Researcher: The target is a YlxR domain-containing protein from unclassified Candidatus Epulonipiscium. Its site is mostly helical, bordered by a strand and loops, and the binder is an antibody Fv.

Target sequence: MKDKQELIRVVRSNMGTVSIDFTGKSPGRGAYICNNLDCLQRAIKTRGLERSFKTAVPKCIYEELLRQGSV

Starting Fv: VH: EVKLDETGGGLVQPGRPMKLSCVASGFKFEKTSMNWVRQSPEKGLEWVAQILAELLDSETYYSDSVKGRFTISRDDSKSSVYLQMNNLRVEDMGIYYCTGEFGSKDYWGQGTSVTVSS VL: DVVMTQTPLSLPVSLGDQASISCRSSQSLDQLLARYYPRWYLQKPGQSPKVLIYKVSNRASGVPDRFSGSGSGTDFTLKISRVEAEDLGVYFCSQYYNQRETFGGGTKLEIK

Backbone model:
Amino acid sequence: MKDKQELIRVVRSNMGTVSIDFTGKSPGRGAYICNNLDCLQRAIKTRGLERSFKTAVPKCIYEELLRQGSV
Amino acid sequence: EVKLDETGGGLVQPGRPMKLSCVASGFKFEKTSMNWVRQSPEKGLEWVAQILAELLDSETYYSDSVKGRFTISRDDSKSSVYLQMNNLRVEDMGIYYCTGEFGSKDYWGQGTSVTVSS
Amino acid sequence: DVVMTQTPLSLPVSLGDQASISCRSSQSLDQLLARYYPRWYLQKPGQSPKVLIYKVSNRASGVPDRFSGSGSGTDFTLKISRVEAEDLGVYFCSQYYNQRETFGGGTKLEIK
Repeated sequence: MKDKQELIRVVRSNMGTVSIDFTGKSPGRGAYICNNLDCLQRAIKTRGLERSFKTAVPKCIYEELLRQGSV
Repeated sequence: EVKLDETGGGLVQPGRPMKLSCVASGFKFEKTSMNWVRQSPEKGLEWVAQILAELLDSETYYSDSVKGRFTISRDDSKSSVYLQMNNLRVEDMGIYYCTGEFGSKDYWGQGTSVTVSS
Repeated sequence: DVVMTQTPLSLPVSLGDQASISCRSSQSLDQLLARYYPRWYLQKPGQSPKVLIYKVSNRASGVPDRFSGSGSGTDFTLKISRVEAEDLGVYFCSQYYNQRETFGGGTKLEIK
């Protein structure tokens, strides 16, 4: 049984924009979030990405993570 | 097993209102962001409005062509999404699809037809 | 808004032919969330669109491996290696950037 394909890298660029990094190599400060609803709910409720990046994270980032996190 | 069932379309005169409904089943509706997309011969497929899941505060977004005239809403207890369309114009006519996205899955209904004519 | 320009508008084929459909965006999709969204849909007569390809190159569940997607930047391509009768219909690409989804104008794949 494969272990989780569950970590998605989110990156804050040097210009301060936040995006999902599907390559793992996009430049900028990275944070990792697991690829399931419970993890995403926790990240939203705790503002974990906002704290890690020290910037507002648009809700469209979280909406896109929800799209990517279910197979 | 997934179903999205749009209703409420029909013939309407320009300037009048119409409300579309979409009832969903077969997936976790309350965790899914929902959209309306319309299709016409002149403009093809055109996204109209989106409402995010409750986890994202049910935020709403509108295309510029309908902003201020259309209102998207949802009732998770009825697994339903709605589109209130006010001050309809001829360019609003088309087939309106209710769509939902959860993970990589993209759900579309069969569509309901809106005809705007005198 | 990002305009998706789809070519050709009509693509007549014989069964078994290869087919290639192109979408070009009015601005690069390499930035932010846009780079991994592009999708391809097939709409068969009398039906709503159904997703074939998502995230540029990933086949949706149940989609045969004769369908493939590729691209980056402004240029995206759907290829069908051997067209079958069930593949006929209208194909649409789409992109999503900054909370705005836009669609290509469609390509009708038909027998000729």

Modeller: All structures and binding effects here are computed, not measured. Numbering runs sequentially along each chain. Binder residues are marked heavy or light; all others are the target's.

Researcher: What does light p.Tyr36Asn do, where the tyrosine rests against target Phe22?

Modeller: It ranks level with the starting design, which remains the incumbent. Asparagine makes no stable target contact, suggesting that the aromatic pairing is dispensable.

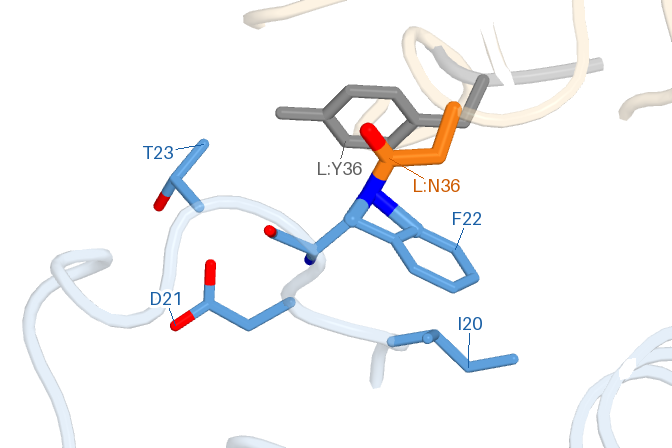
Light p.Tyr36Asn near target Phe22, with the old side chain gray, the new one orange and target residues blue. The close-ups each come from a single predicted structure, whose polar contacts are dashed; the description keeps to bonds found in a majority of the models.

Researcher: And heavy p.Leu52Ile with light p.Tyr37Phe? The leucine meets target Glu63, while the tyrosine grazes Glu64 and Arg67.

Modeller: The pair underperforms in silico and is dropped. Its placement is too uncertain to reveal new contacts, and neither mutation can be blamed alone.

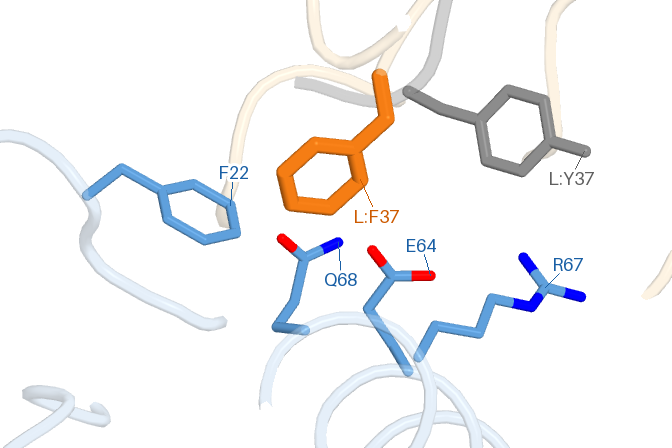
Light p.Tyr37Phe, overlaid on the earlier pose, near target Glu64 and Arg67.

Researcher: What about light p.Leu33Arg with light p.Lys55His? The leucine touches target Ser19, and the lysine hydrogen-bonds to Gln68.

Modeller: The ranking hardly moves, so the incumbent stays. Arginine still meets Ser19, and histidine lies against Gln68 without the hydrogen bond. These contacts seem to tolerate varied chemistry.

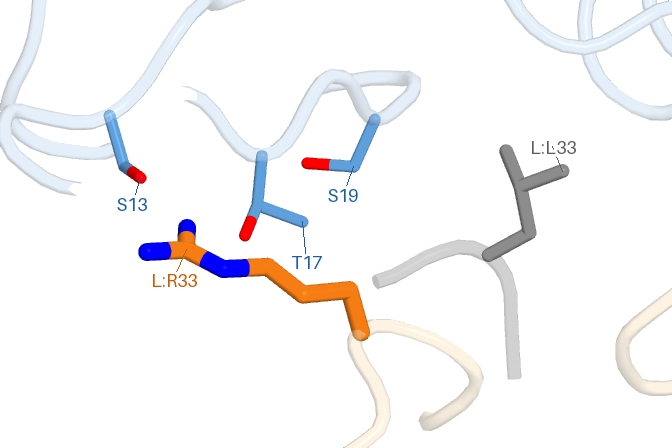
Light p.Leu33Arg near target Ser19, with the old binder overlaid on the new pose.

Researcher: How does heavy p.Leu52Ala fare alone, replacing the leucine against target Glu63?

Modeller: It is predicted to weaken binding and is discarded. No reliable pose emerges, but a methyl group may leave empty space that leucine fills.

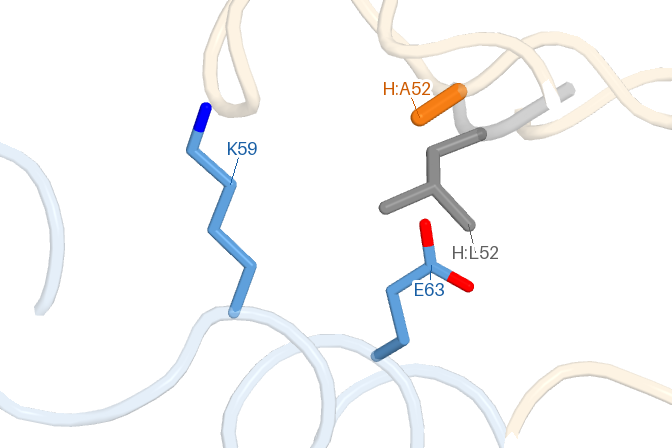
Heavy p.Leu52Ala near target Lys59 and Glu63.

Researcher: Take heavy p.Leu56Gly with light p.Tyr37Phe. This leucine nestles among target Ile44, Tyr62, Glu63 and Leu66; the tyrosine skims Glu64 and Arg67.

Modeller: That design scores below the incumbent and is set aside. Its contacts are uncertain. Glycine could uncover a largely hydrophobic patch and loosen the loop, though its effect is not isolated.

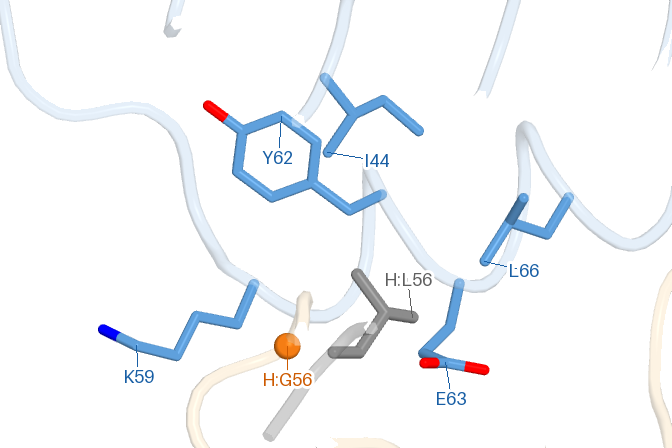
Heavy p.Leu56Gly near target Ile44, Tyr62 and Leu66.

Researcher: What of heavy p.Leu56Lys at that same patch, with heavy p.Gln50Asp, where glutamine brushes target Glu63 and Arg67?

Modeller: It ranks worse, leaving the incumbent in place. Without a dependable pose I can only infer causes: lysine brings charge to a greasy patch, and aspartate may repel Glu63.

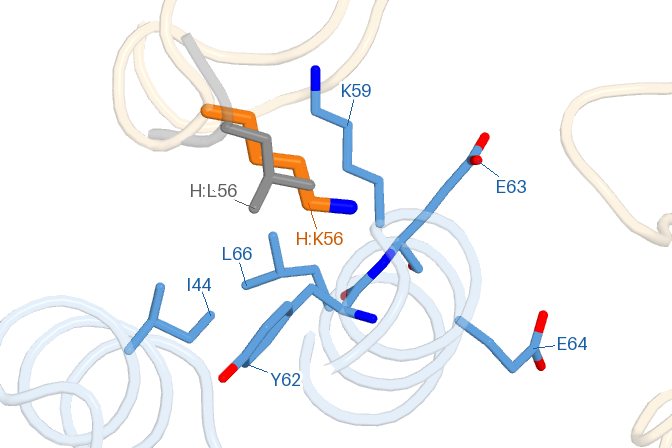
Heavy p.Leu56Lys near target Ile44, Tyr62 and Leu66.

Researcher: And light p.Tyr96Met? The tyrosine makes marginal contact with target Cys60, Glu63 and Arg67.

Modeller: Predicted binding is essentially unchanged, so tyrosine stays. Methionine settles against Arg67, but heavy Glu101 loses its packing there and heavy Leu56 leaves target Leu66. Gains and losses may cancel.

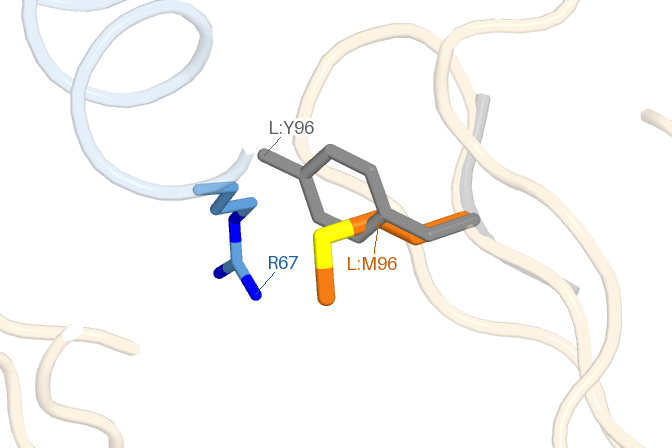
Light p.Tyr96Met near target Arg67, with the old binder overlaid on the new pose.

Researcher: Consider heavy p.Ser33Asp with heavy p.Asp57Ile. The serine touches target Glu63, and the original aspartate forms a salt bridge with Lys59.

Modeller: Together they are predicted to impair binding, and neither is kept. The geometry is unresolved. Adding negative charge beside Glu63 or removing a charged partner of Lys59 could each contribute.

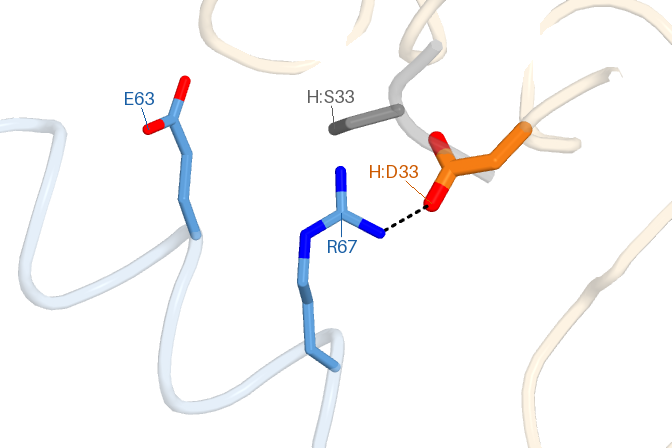
Heavy p.Ser33Asp near target Glu63 and Arg67.

Researcher: How about heavy p.Leu55Val with light p.Leu33Ile? The heavy leucine contacts target Gln41 and Ile44, the light one Ser19.

Modeller: This design roughly ties with the incumbent and is not adopted. Valine preserves those contacts, while isoleucine shifts to target Cys60 and Ile61. Both remain hydrophobic, which may explain the tolerance.

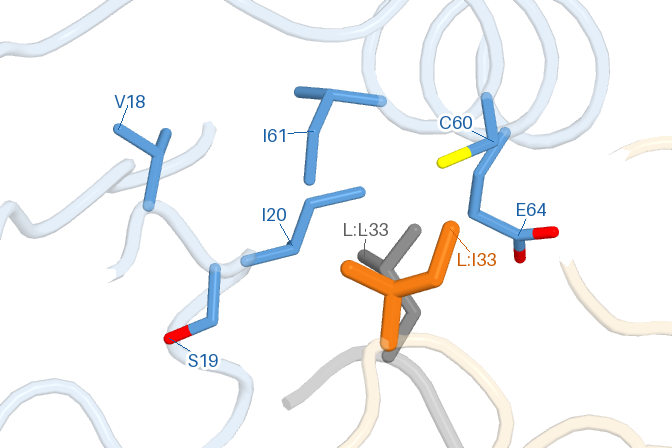
Light p.Leu33Ile near target Ser19, Cys60 and Ile61.

Researcher: And heavy p.Leu55Val, again at target Gln41 and Ile44, with light p.Gln99Phe, where glutamine meets Cys60?

Modeller: This pair outperforms the start in silico and becomes the incumbent. Valine also reaches target Lys45, phenylalanine spans Lys59, Cys60 and Glu63, and heavy Lys31 gains a salt bridge to target Asp38. The ring's broader coverage is a plausible cause, although neither mutation appears alone.

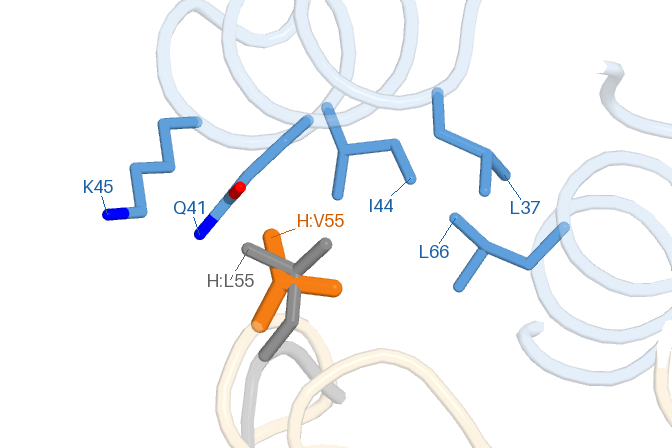
Heavy p.Leu55Val near target Gln41, Ile44 and Lys45.

Researcher: What follows from heavy p.Leu52Arg with light p.Tyr96Asp? The leucine now lies against target Lys59; the tyrosine touches Arg67 and hydrogen-bonds to Glu63.

Modeller: The design ranks far worse and is rejected. It cannot be placed reliably, but like charges may repel at both positions: arginine near Lys59, aspartate near Glu63.

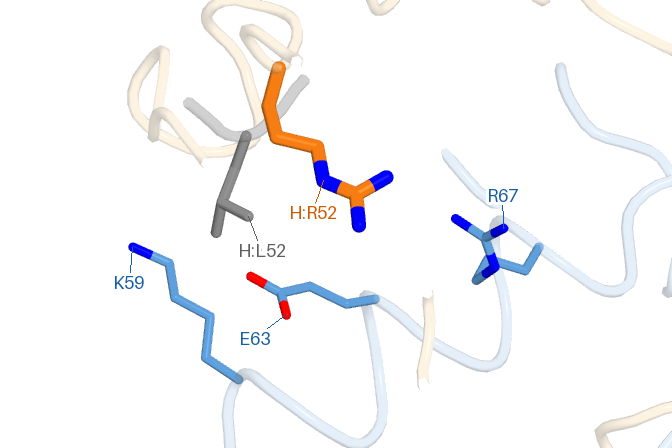
Heavy p.Leu52Arg near target Lys59, Glu63 and Arg67.

Researcher: And heavy p.Ser33Thr with heavy p.Leu52Gly? Serine now only grazes target Glu63, while leucine contacts Lys59.

Modeller: They score below the incumbent, which stands. Neither new residue keeps a stable target contact, and heavy Leu56 loses target Tyr62. As with alanine, removing leucine's bulk may deprive the loop of support, though threonine could contribute.

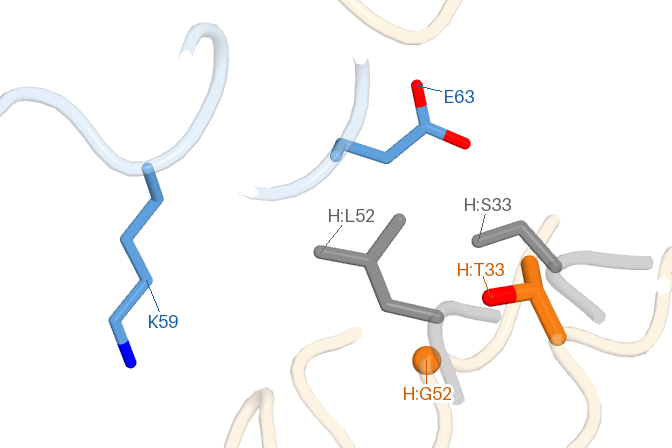
Heavy p.Leu52Gly and heavy p.Ser33Thr near target Lys59 and Glu63.

Researcher: Suppose heavy p.Ser33Thr, beside target Glu63, comes with light p.Tyr37Phe. That tyrosine now hydrogen-bonds to target Glu64 and leans on Arg67.

Modeller: The ranking is about the same, and neither is carried forward. Threonine still skims Glu63; phenylalanine keeps Arg67 but loses Glu64. The tyrosine hydroxyl looks dispensable, hinting that the earlier losses involving this mutation come from its heavy-chain partners.

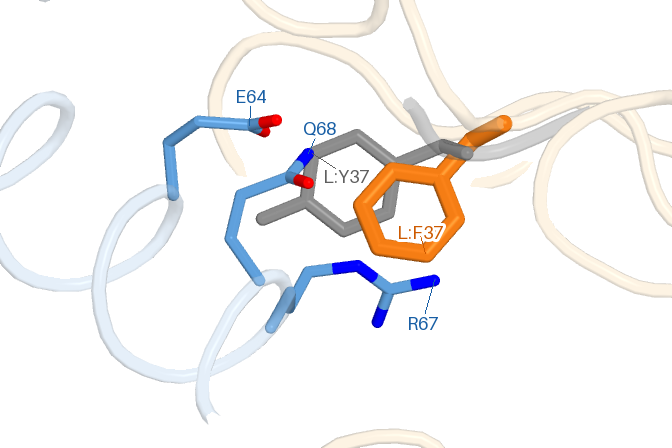
Light p.Tyr37Phe near target Glu64 and Arg67, with the old binder overlaid on the new pose.

Researcher: What does heavy p.Lys31Tyr do? The lysine touches target Leu37 and has that salt bridge to Asp38.

Modeller: It is predicted to strengthen binding and joins the incumbent. Tyrosine lies across Leu37 and Gln41 and hydrogen-bonds to Asp38. A broad ring with a polar tip apparently suits this mixed surface better than a flexible charge.

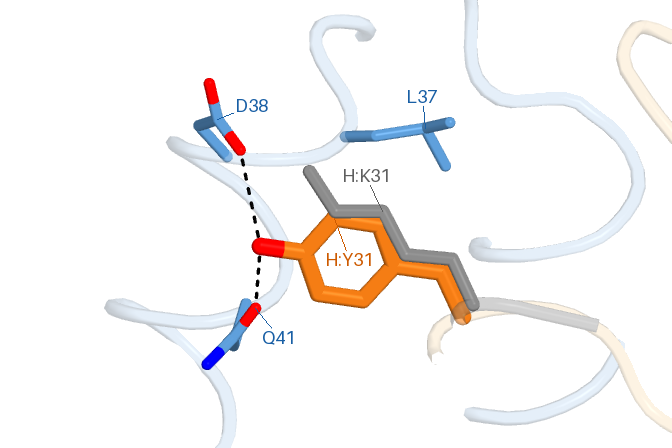
Heavy p.Lys31Tyr near target Leu37, Asp38 and Gln41.

Researcher: And heavy p.Val55Asn, where valine sits against target Gln41, Ile44 and Lys45?

Modeller: It scores far below the incumbent, so valine stays. Asparagine retains only Ile44. Since leucine also fits here, the likely problem is burying a polar amide without compensating hydrogen bonds.

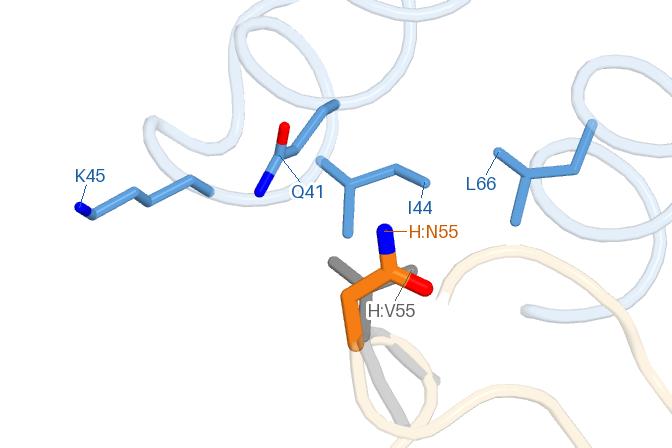
Heavy p.Val55Asn near target Gln41, Ile44 and Lys45.

Researcher: What about heavy p.Phe102Val with heavy p.Gly103Gln? Phenylalanine contacts target Leu37 and Val71, and glycine brushes Arg67 and Gly69.

Modeller: The pair ranks better, and both are kept. Valine just reaches Arg67, while glutamine touches target Ser70 and forms a backbone-to-backbone hydrogen bond with Arg67. Light Tyr96 also gains a hydrogen bond to that arginine. Closer engagement there may outweigh the lost ring, but the mutations' contributions cannot be separated.

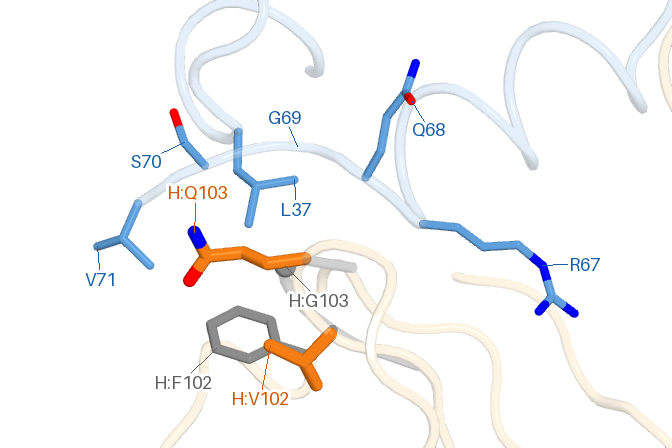
Heavy p.Gly103Gln and heavy p.Phe102Val near target Leu37, Arg67, Ser70 and Val71.

Researcher: Which design is best overall?

Modeller: The one carrying heavy p.Lys31Tyr, p.Leu55Val, p.Phe102Val and p.Gly103Gln, plus light p.Gln99Phe. It ranks far better than the start, with moderate confidence in its predicted interface.

Final Fv: VH: EVKLDETGGGLVQPGRPMKLSCVASGFKFEYTSMNWVRQSPEKGLEWVAQILAEVLDSETYYSDSVKGRFTISRDDSKSSVYLQMNNLRVEDMGIYYCTGEVQSKDYWGQGTSVTVSS VL: DVVMTQTPLSLPVSLGDQASISCRSSQSLDQLLARYYPRWYLQKPGQSPKVLIYKVSNRASGVPDRFSGSGSGTDFTLKISRVEAEDLGVYFCSQYYNFRETFGGGTKLEIK

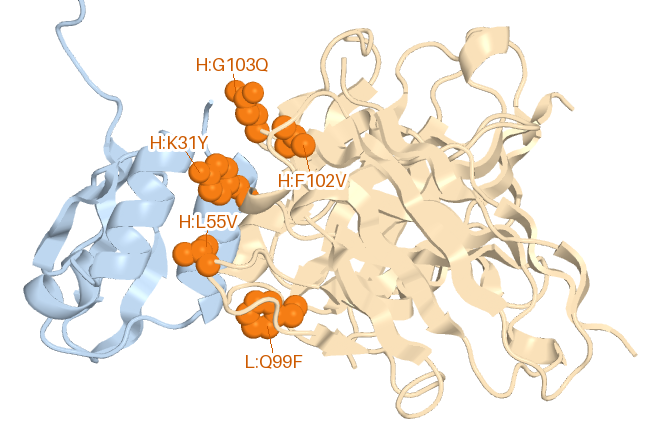
The final complex, with the target pale blue, the binder pale orange and side chains that differ from the start as orange spheres.

Researcher: So what does this target want from a binder?

Modeller: The predictions favor hydrophobic side chains in the second heavy-chain binding loop: heavy Leu52 against target Lys59, valine or leucine at heavy 55 against Ile44, and heavy Leu56 against target Tyr62 and Leu66. They also favor tyrosine at heavy 31 beside Leu37, Asp38 and Gln41, and probably phenylalanine at light 99 over Cys60.

Polar partners surround the target's charges. Heavy Asp57 and heavy Glu59 pair with target Lys59. Target Arg67 takes a salt bridge from heavy Glu101 and hydrogen bonds from heavy Gln50, light Tyr96 and the backbone of heavy 103 and 104.

Light 33, 36 and 55 appear more forgiving. The predictions argue against shrinking heavy Leu52 or making heavy 55 polar. Less certainly, because those mutations come in pairs, they disfavor glycine or lysine at heavy 56, removing heavy Asp57, and placing like charges beside target Lys59 or Glu63.